Side-chain replacements in a nanobody against a zincin-like metallopeptidase toxin domain

Target, from a Pseudomonadota protein containing a zincin-like metallopeptidase toxin domain: MARANGSGQLLLPENPTVLQVKHELSHYLDFKKMGFEAYRDMGRLGREASVLERLQANRSWSAYTDAERRFSIDYVNRLRGQ

Starting nanobody (VHH): QVQLVESGGGLVQPGGSLRLSCVASGFTSSSGIMNWFRQAPGKEREFVAGVLLLTGITYYADSVKGRFTVSRDDAKNTVYLQMNSLKPEDTGVYYCKRYDLVSGSSLWGQGTQVTVSS

Here is the predicted structure of the unmutated complex.
Amino acid sequence: MARANGSGQLLLPENPTVLQVKHELSHYLDFKKMGFEAYRDMGRLGREASVLERLQANRSWSAYTDAERRFSIDYVNRLRGQ
Amino acid sequence: QVQLVESGGGLVQPGGSLRLSCVASGFTSSSGIMNWFRQAPGKEREFVAGVLLLTGITYYADSVKGRFTVSRDDAKNTVYLQMNSLKPEDTGVYYCKRYDLVSGSSLWGQGTQVTVSS
Repeated sequence: MARANGSGQLLLPENPTVLQVKHELSHYLDFKKMGFEAYRDMGRLGREASVLERLQANRSWSAYTDAERRFSIDYVNRLRGQ
Repeated sequence: QVQLVESGGGLVQPGGSLRLSCVASGFTSSSGIMNWFRQAPGKEREFVAGVLLLTGITYYADSVKGRFTVSRDDAKNTVYLQMNSLKPEDTGVYYCKRYDLVSGSSLWGQGTQVTVSS
């Protein structure tokens, strides 16, 4: 779940991984920077693809496990296939 | 030095078409978000359409869906807005805005005037 429920709160599991935290923060940052209308109109695929793009561009990307990186990529690809 | 330059605006009759260009220069990253906004006289700037620069995923405001198309020419660092079936309500200054996903910075272009009138 991306995050800000209108209040700006981050919604994370009890023991989140670093990737999970960065993922949710990425949604928050996009919302703050793009504004409501643009963020809404990105749609689910656009919002998740933006998060993946930010994660891949960050130097921390190589520090995640292979499984974490593959999961992140496959999730977006599955949304593209819809 | 980073720069965004819009062009392609002009006067067109209702039902006509225009293609706007946004040329980016000086950027070191191929990733980011490029959005088009417009502002009519006496109104607030409103979102029109956008694209994720790395993946090419596009998205549109409801008022322009089916009439406007965003495309890219990566070799020229250019994003286009193809505007078809133009209406007087589409009149305004069109701006491109680039949002860098890594640095968090954004930059506006100077704008290009689109006038749809008989």

The site is mostly helical and mixes nonpolar target residues (M34, L45, A49) with charged ones (K33, D41, E53, R54). The starting nanobody meets it with all three CDRs and framework residue F47. Numbering is sequential along each chain, and residues belong to the nanobody unless labelled as the target's. All structures and binding effects are computational predictions, not experimental measurements. Each design is built on and compared with the parent, the best sequence up to that point.

1. I33L and T55V are made together. In CDR1, I33 rests on target M34, while T55 in CDR2 only grazes target E53 and R80. In a word, predicted binding is worse. No reliable pose emerges, so contacts cannot explain the loss or assign it to either replacement. The starting sequence remains the parent.

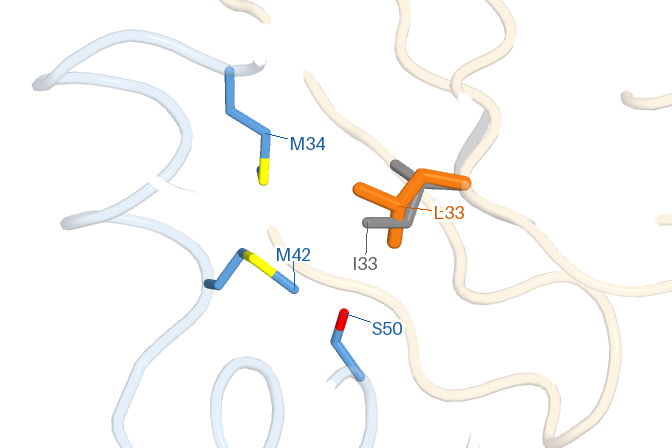
I33L near target M34, M42 and S50, with the old side chain gray, the new one orange and target residues blue. Throughout, dashed lines are the polar contacts of just the one model drawn; the text follows the consensus of the predictions, so the two can differ.

2. This design combines I33L, L54F, Y59N and G104S. In the parent, I33 touches target M34, L54 touches target E53, Y59 lies across target M34, D41 and M42, and the G104 backbone hydrogen-bonds to target K33. The modelled association is far weaker than the parent's. Its pose is uncertain, and with four contact positions altered the cause is unresolved. None of the replacements is kept.

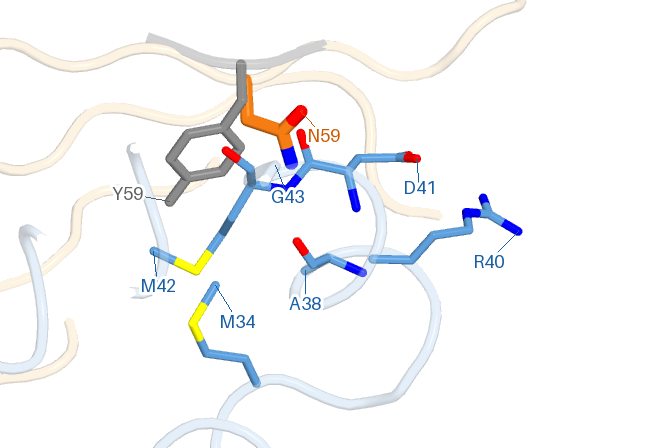
Y59N, with the variant laid onto the earlier design's pose, near target M34, D41 and M42.

3. L101F alters a CDR3 leucine that lies against target E53 and R54 and hydrogen-bonds to the latter through its backbone. Predicted affinity is higher than the parent's. F101 lacks that hydrogen bond but extends its packing to target S50, and the L54 backbone gains a bond to target E53. The broad ring probably covers the aliphatic stems of the two charged residues better than leucine does. L101F is carried forward.

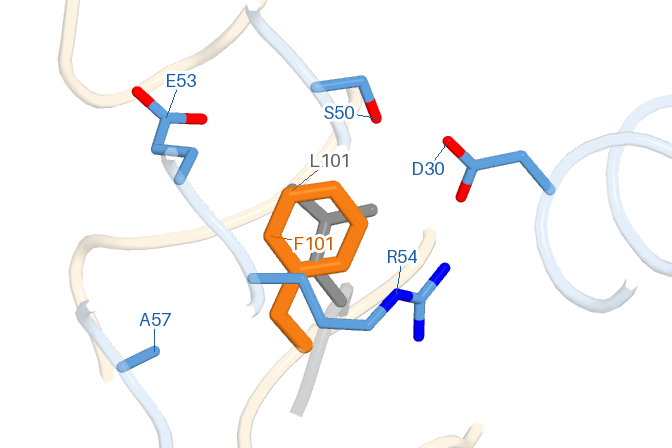
L101F beside target S50, E53 and R54.

4. L54K replaces a CDR2 leucine that meets target E53 through both packing and a backbone hydrogen bond. Relative to the parent, it is predicted to favor complex formation. K54 makes the same contacts, and S31 recovers a contact with target E53 that lapsed in design 3. A positive charge near the glutamate may help, but no salt bridge appears, so the contacts do not fully explain the gain. L54K joins the parent.

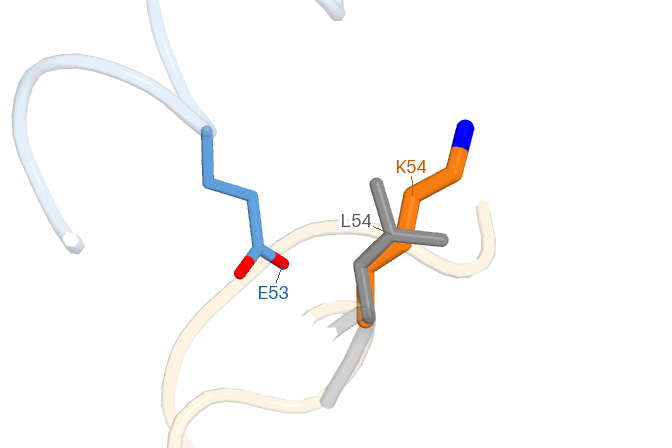
L54K beside target E53.

5. T55L and I57V both fall in CDR2, where the T55 backbone now bonds to target E53 and I57 touches target L45. The one-word prediction is better. L55 packs against target A49, L52 and E53, with backbone bonds to target E53 and R80, while V57 touches target L45 and A49. The L53 backbone also gains a bond to target E53, although a few contacts lapse elsewhere. Fuller coverage of this nonpolar helix face is a plausible reason, but the two contributions cannot be separated. Both replacements are carried forward.

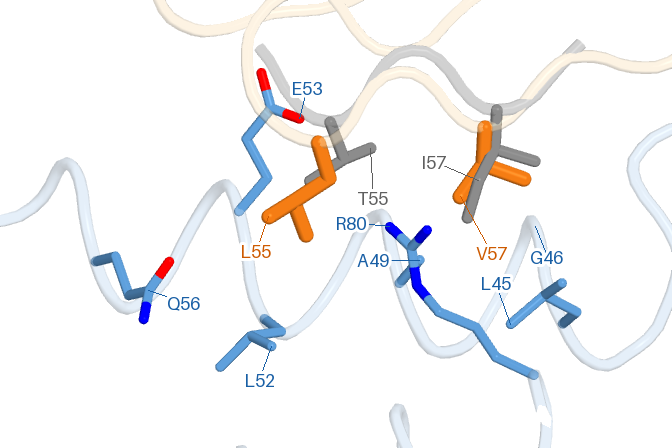
T55L and I57V near target L45, A49, L52, E53 and R80.

6. N35I is paired with Y99Q. N35 sits at the margin of target M34 and A38; Y99, in CDR3, packs on target K33 and R54 and hydrogen-bonds to the latter. The variant is expected to bind more weakly than the parent. I35 reaches target M34, but I33 and Y59 lose it, and Y59 also leaves target D41. Q99 retains only target K33. Disturbed packing around the methionine may contribute, though neither replacement is tested alone. The parent stands.

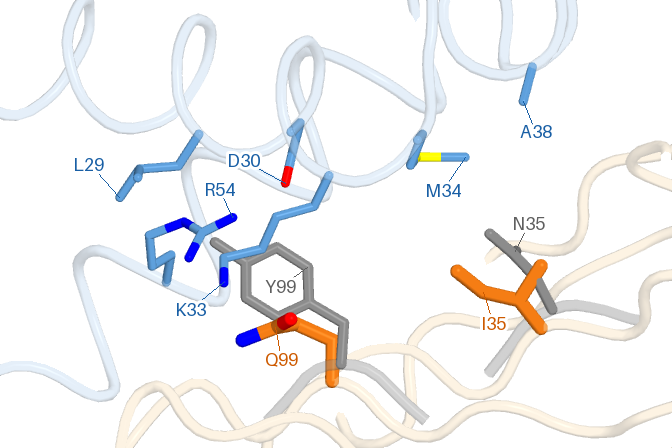
Y99Q and N35I near target K33, M34, A38 and R54.

7. Y99L alone replaces the tyrosine that contacts target K33 and R54. Predicted affinity is similar to the parent's. L99 keeps the packing on target K33 and gives up target R54, while S31 gains a hydrogen bond to target E53 and F47 touches target E37. The tyrosine's hydrogen bond therefore seems dispensable, or is offset by these gains, and its loss alone probably does not explain design 6. The parent keeps Y99.

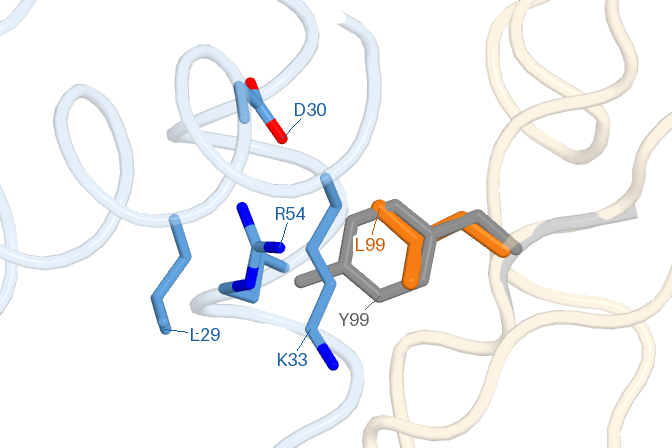
Y99L near target D30, K33 and R54.

8. Y59W and F101T change two aromatic residues, Y59 over target M34, D41 and M42, and F101 over target E53 and R54. The pair is predicted to strongly disfavor complex formation. W59 trades target M34 for target G46, and T101 makes only a backbone bond to target R54. L55 also loses its packing on target L52 and E53. Removal of the ring at 101 is a likely contributor, given design 3, but the tryptophan's share is unknown. Neither is kept.

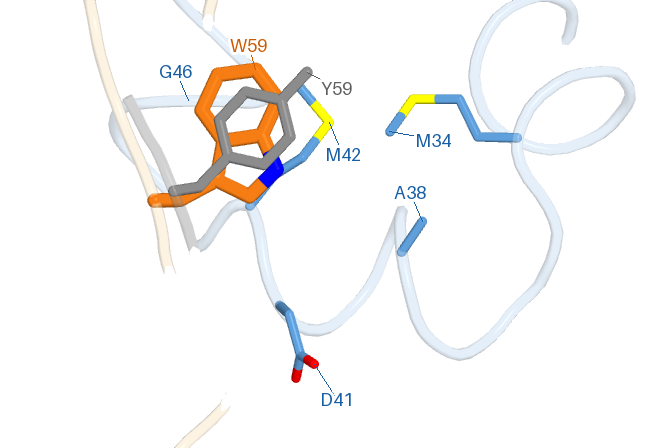
Y59W near target M34, D41, M42 and G46.

9. I33L is combined with L53P. I33 touches target M34, and the L53 backbone hydrogen-bonds to target E53. In short, predicted binding is much worse. L33 still touches the methionine, but P53 merely packs on the glutamate, and the G32 backbone bond to it also disappears. L55 and V57 each lose a contact, and D62 approaches the like-charged target D41. Proline has no amide hydrogen and restricts the backbone, so it may disrupt the loop, although I33L cannot be cleared. The parent is unchanged.

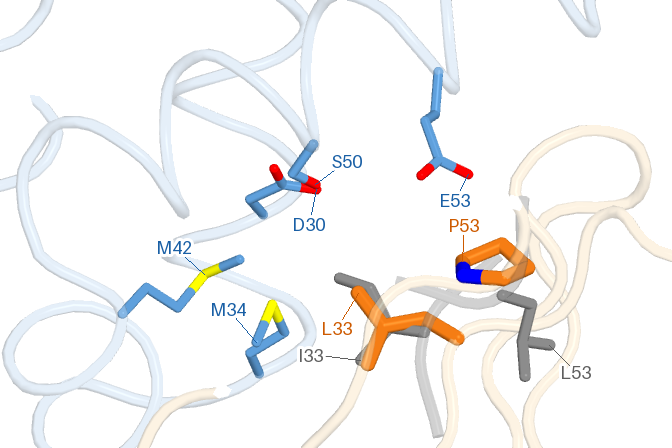
I33L and L53P near target M34, S50 and E53.

10. This design carries G32A, L55R, V57I and Y99I. The G32 backbone bonds to target E53, L55 and V57 cover the patch around target A49, and Y99 contacts target K33 and R54. The computed association is weaker than the parent's. The nanobody adopts a different pose: A32 has no stable contact, R55 hydrogen-bonds to target N77, I57 touches target R80, and I99 moves onto target M34, A38, D41 and M42. Arginine may suit the nonpolar patch poorly, but the shift cannot be traced to one replacement. None is kept.

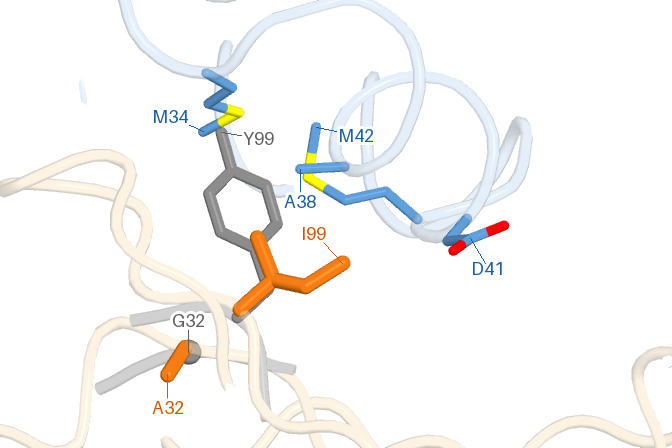
Y99I and G32A, with the old binder laid onto the new pose, near target M34, A38, D41 and M42.

11. S31I, L52F, V57K and G104H are introduced together. S31 grazes target E53 and A57, L52 packs on target A49, S50 and E53, V57 touches target L45 and A49, and the G104 backbone bonds to target K33. Predicted affinity is far lower than the parent's. No dependable pose is obtained, so crowding at 52 and a charge against nonpolar surface at 57 are only conjectures. The parent stands.

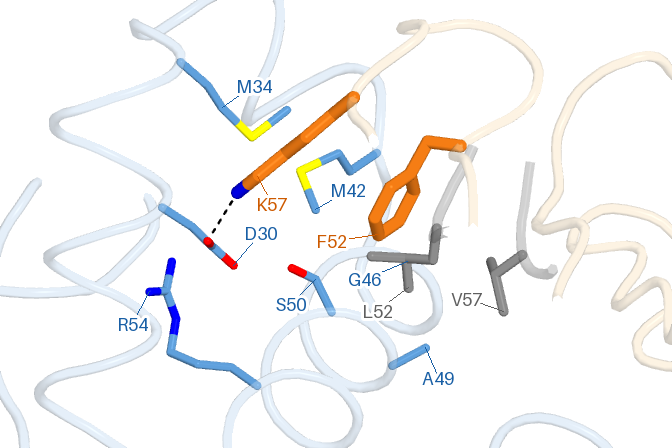
L52F and V57K near target M42, G46, A49 and S50.

12. G104N adds a side chain to the CDR3 glycine whose backbone bonds to target K33. Relative to the parent, it is predicted to leave complex formation essentially unaffected. N104 keeps that bond and adds no contact, which suggests that there is room for asparagine but little for it to do in this setting. The parent keeps G104.

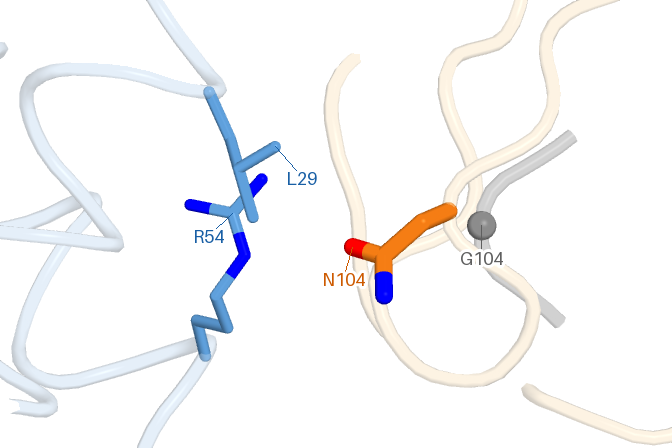
G104N near target L29 and R54.

13. F101G removes the ring that lies on target E53 and R54. Summed up briefly, the prediction is far worse binding. G101 makes only a backbone bond to target R54, and both L52 and L53 lose their contacts with target E53. This single replacement indicates that bulk at 101 matters, probably for its own packing and perhaps for holding CDR2 in place. F101 stays.

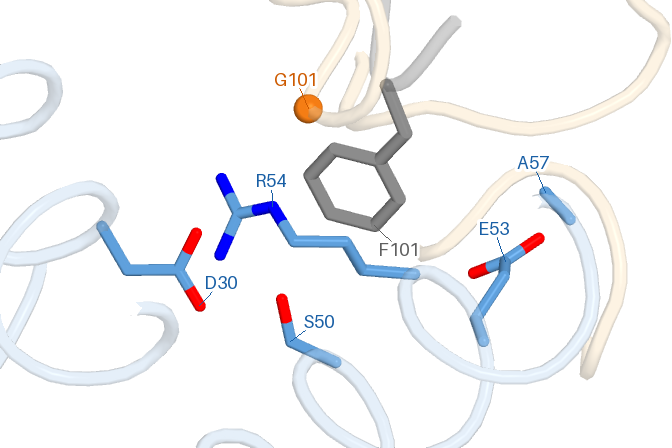
F101G beside target S50, E53 and R54.

14. This design combines S30D, G32D, K97Q and V102I. S30 and V102 graze target E53 and A57, respectively; the G32 backbone bonds to target E53, and K97 bonds to the backbone of target K33. The modelled interaction is much weaker than the parent's. Neither aspartate holds a contact, and L52 loses its packing on target A49, S50 and E53. Q97 preserves the hydrogen bond, I102 packs on target A57, and K54 forms a salt bridge with target E53. Repulsion between the new aspartates and that glutamate may outweigh such gains, though no replacement is isolated. All four are dropped.

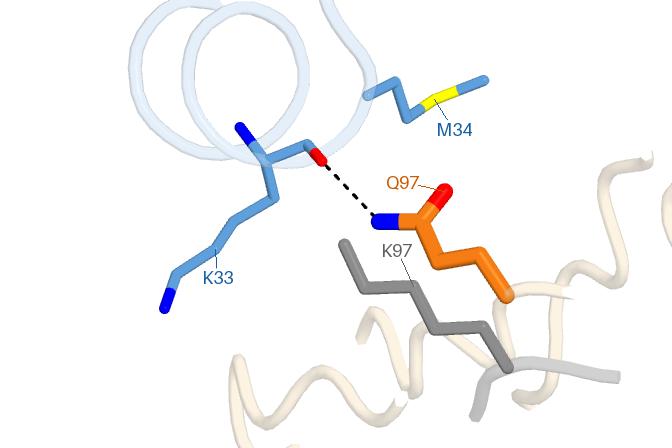
K97Q beside target K33 and M34.

15. Y59I replaces the tyrosine spanning target M34, D41 and M42. Predicted affinity is lower than the parent's. I59 touches only target M42 and G46, and I33 loses target M34, although F101 gains target S50. Tyrosine appears to fit this surface better than the short, branched isoleucine; since design 8 also fares poorly, size alone may not suffice. Y59 stays.

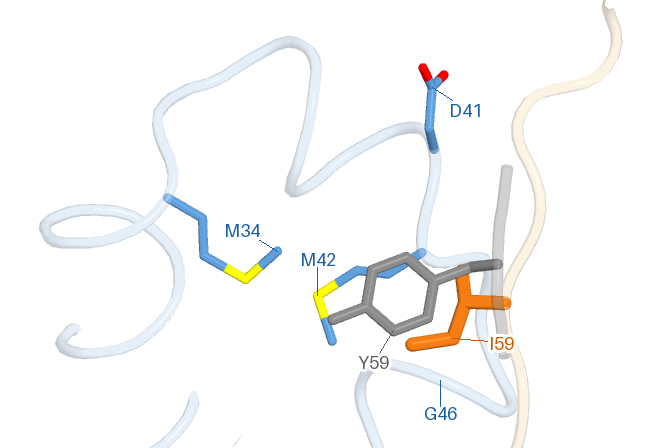
Y59I near target M34, D41, M42 and G46.

16. I33A, Y99L, G104N and S106F are made together. I33 touches target M34, Y99 contacts target K33 and R54, the G104 backbone bonds to target K33, and S106 grazes that lysine. Relative to the parent, the set is predicted to favor complex formation. A33 largely withdraws from target M34, which L99 now touches along with target K33. N104 adds a hydrogen bond to target R54, F106 packs on target K33, and F47 gains packing and a backbone bond at target E37. Y59 retains only target M42. Because Y99L and G104N are each neutral alone, the gain presumably arises from I33A, S106F or the combination. All four are carried forward.

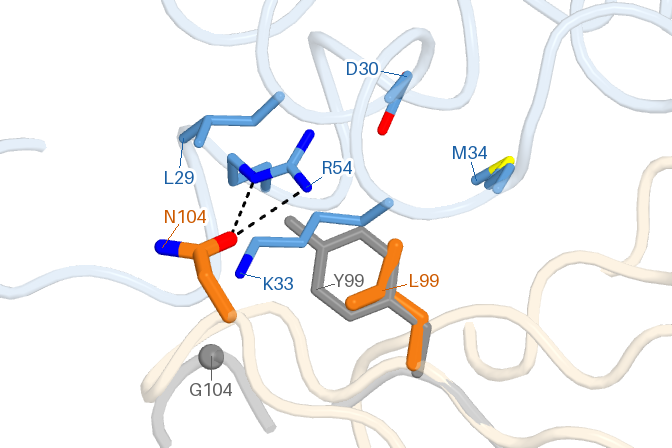
Y99L and G104N near target K33, M34 and R54.

Design 16 is the best overall, with a confidently modelled interface and far better predicted binding than the starting nanobody. It carries I33A, L54K, T55L, I57V, Y99L, L101F, G104N and S106F.

Final sequence: QVQLVESGGGLVQPGGSLRLSCVASGFTSSSGAMNWFRQAPGKEREFVAGVLLKLGVTYYADSVKGRFTVSRDDAKNTVYLQMNSLKPEDTGVYYCKRLDFVSNSFLWGQGTQVTVSS

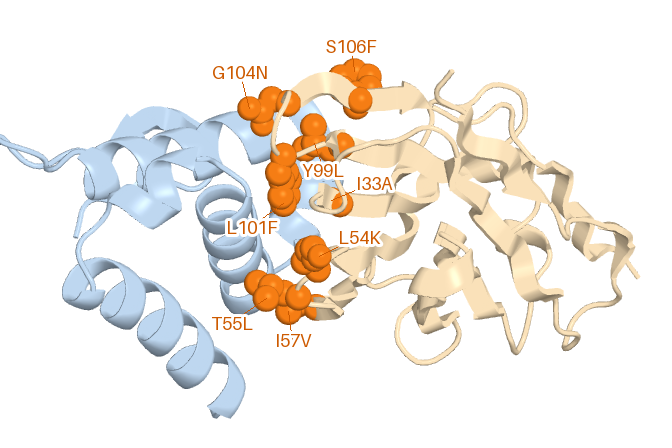
The final complex, with the target pale blue, the nanobody pale orange and the side chains that differ from the start as orange spheres.

The predictions favor a binder that covers the stems of the target's charged residues and the nonpolar surface beside them. The clearest preference is for a large hydrophobic side chain at 101, with phenylalanine over target S50, E53 and R54 the best tried. Target E53 also anchors backbone hydrogen bonds from G32, L53, K54 and L55, and lysine is preferred to leucine at 54. Aliphatic residues at 52, 55 and 57 suit the face around target A49, while tyrosine is the favored choice at 59, against target M42. F47, never varied, covers target E37, A38 and D41. Around target K33 and M34, the favored arrangement is A33, L99, N104 and F106, supported only as a set.

The predictions argue most directly against glycine at 101 and isoleucine at 59. On weaker evidence from combined replacements, they also disfavor leucine at 33, proline at 53, acidic residues in CDR1 near target E53, and charged side chains at 55 or 57.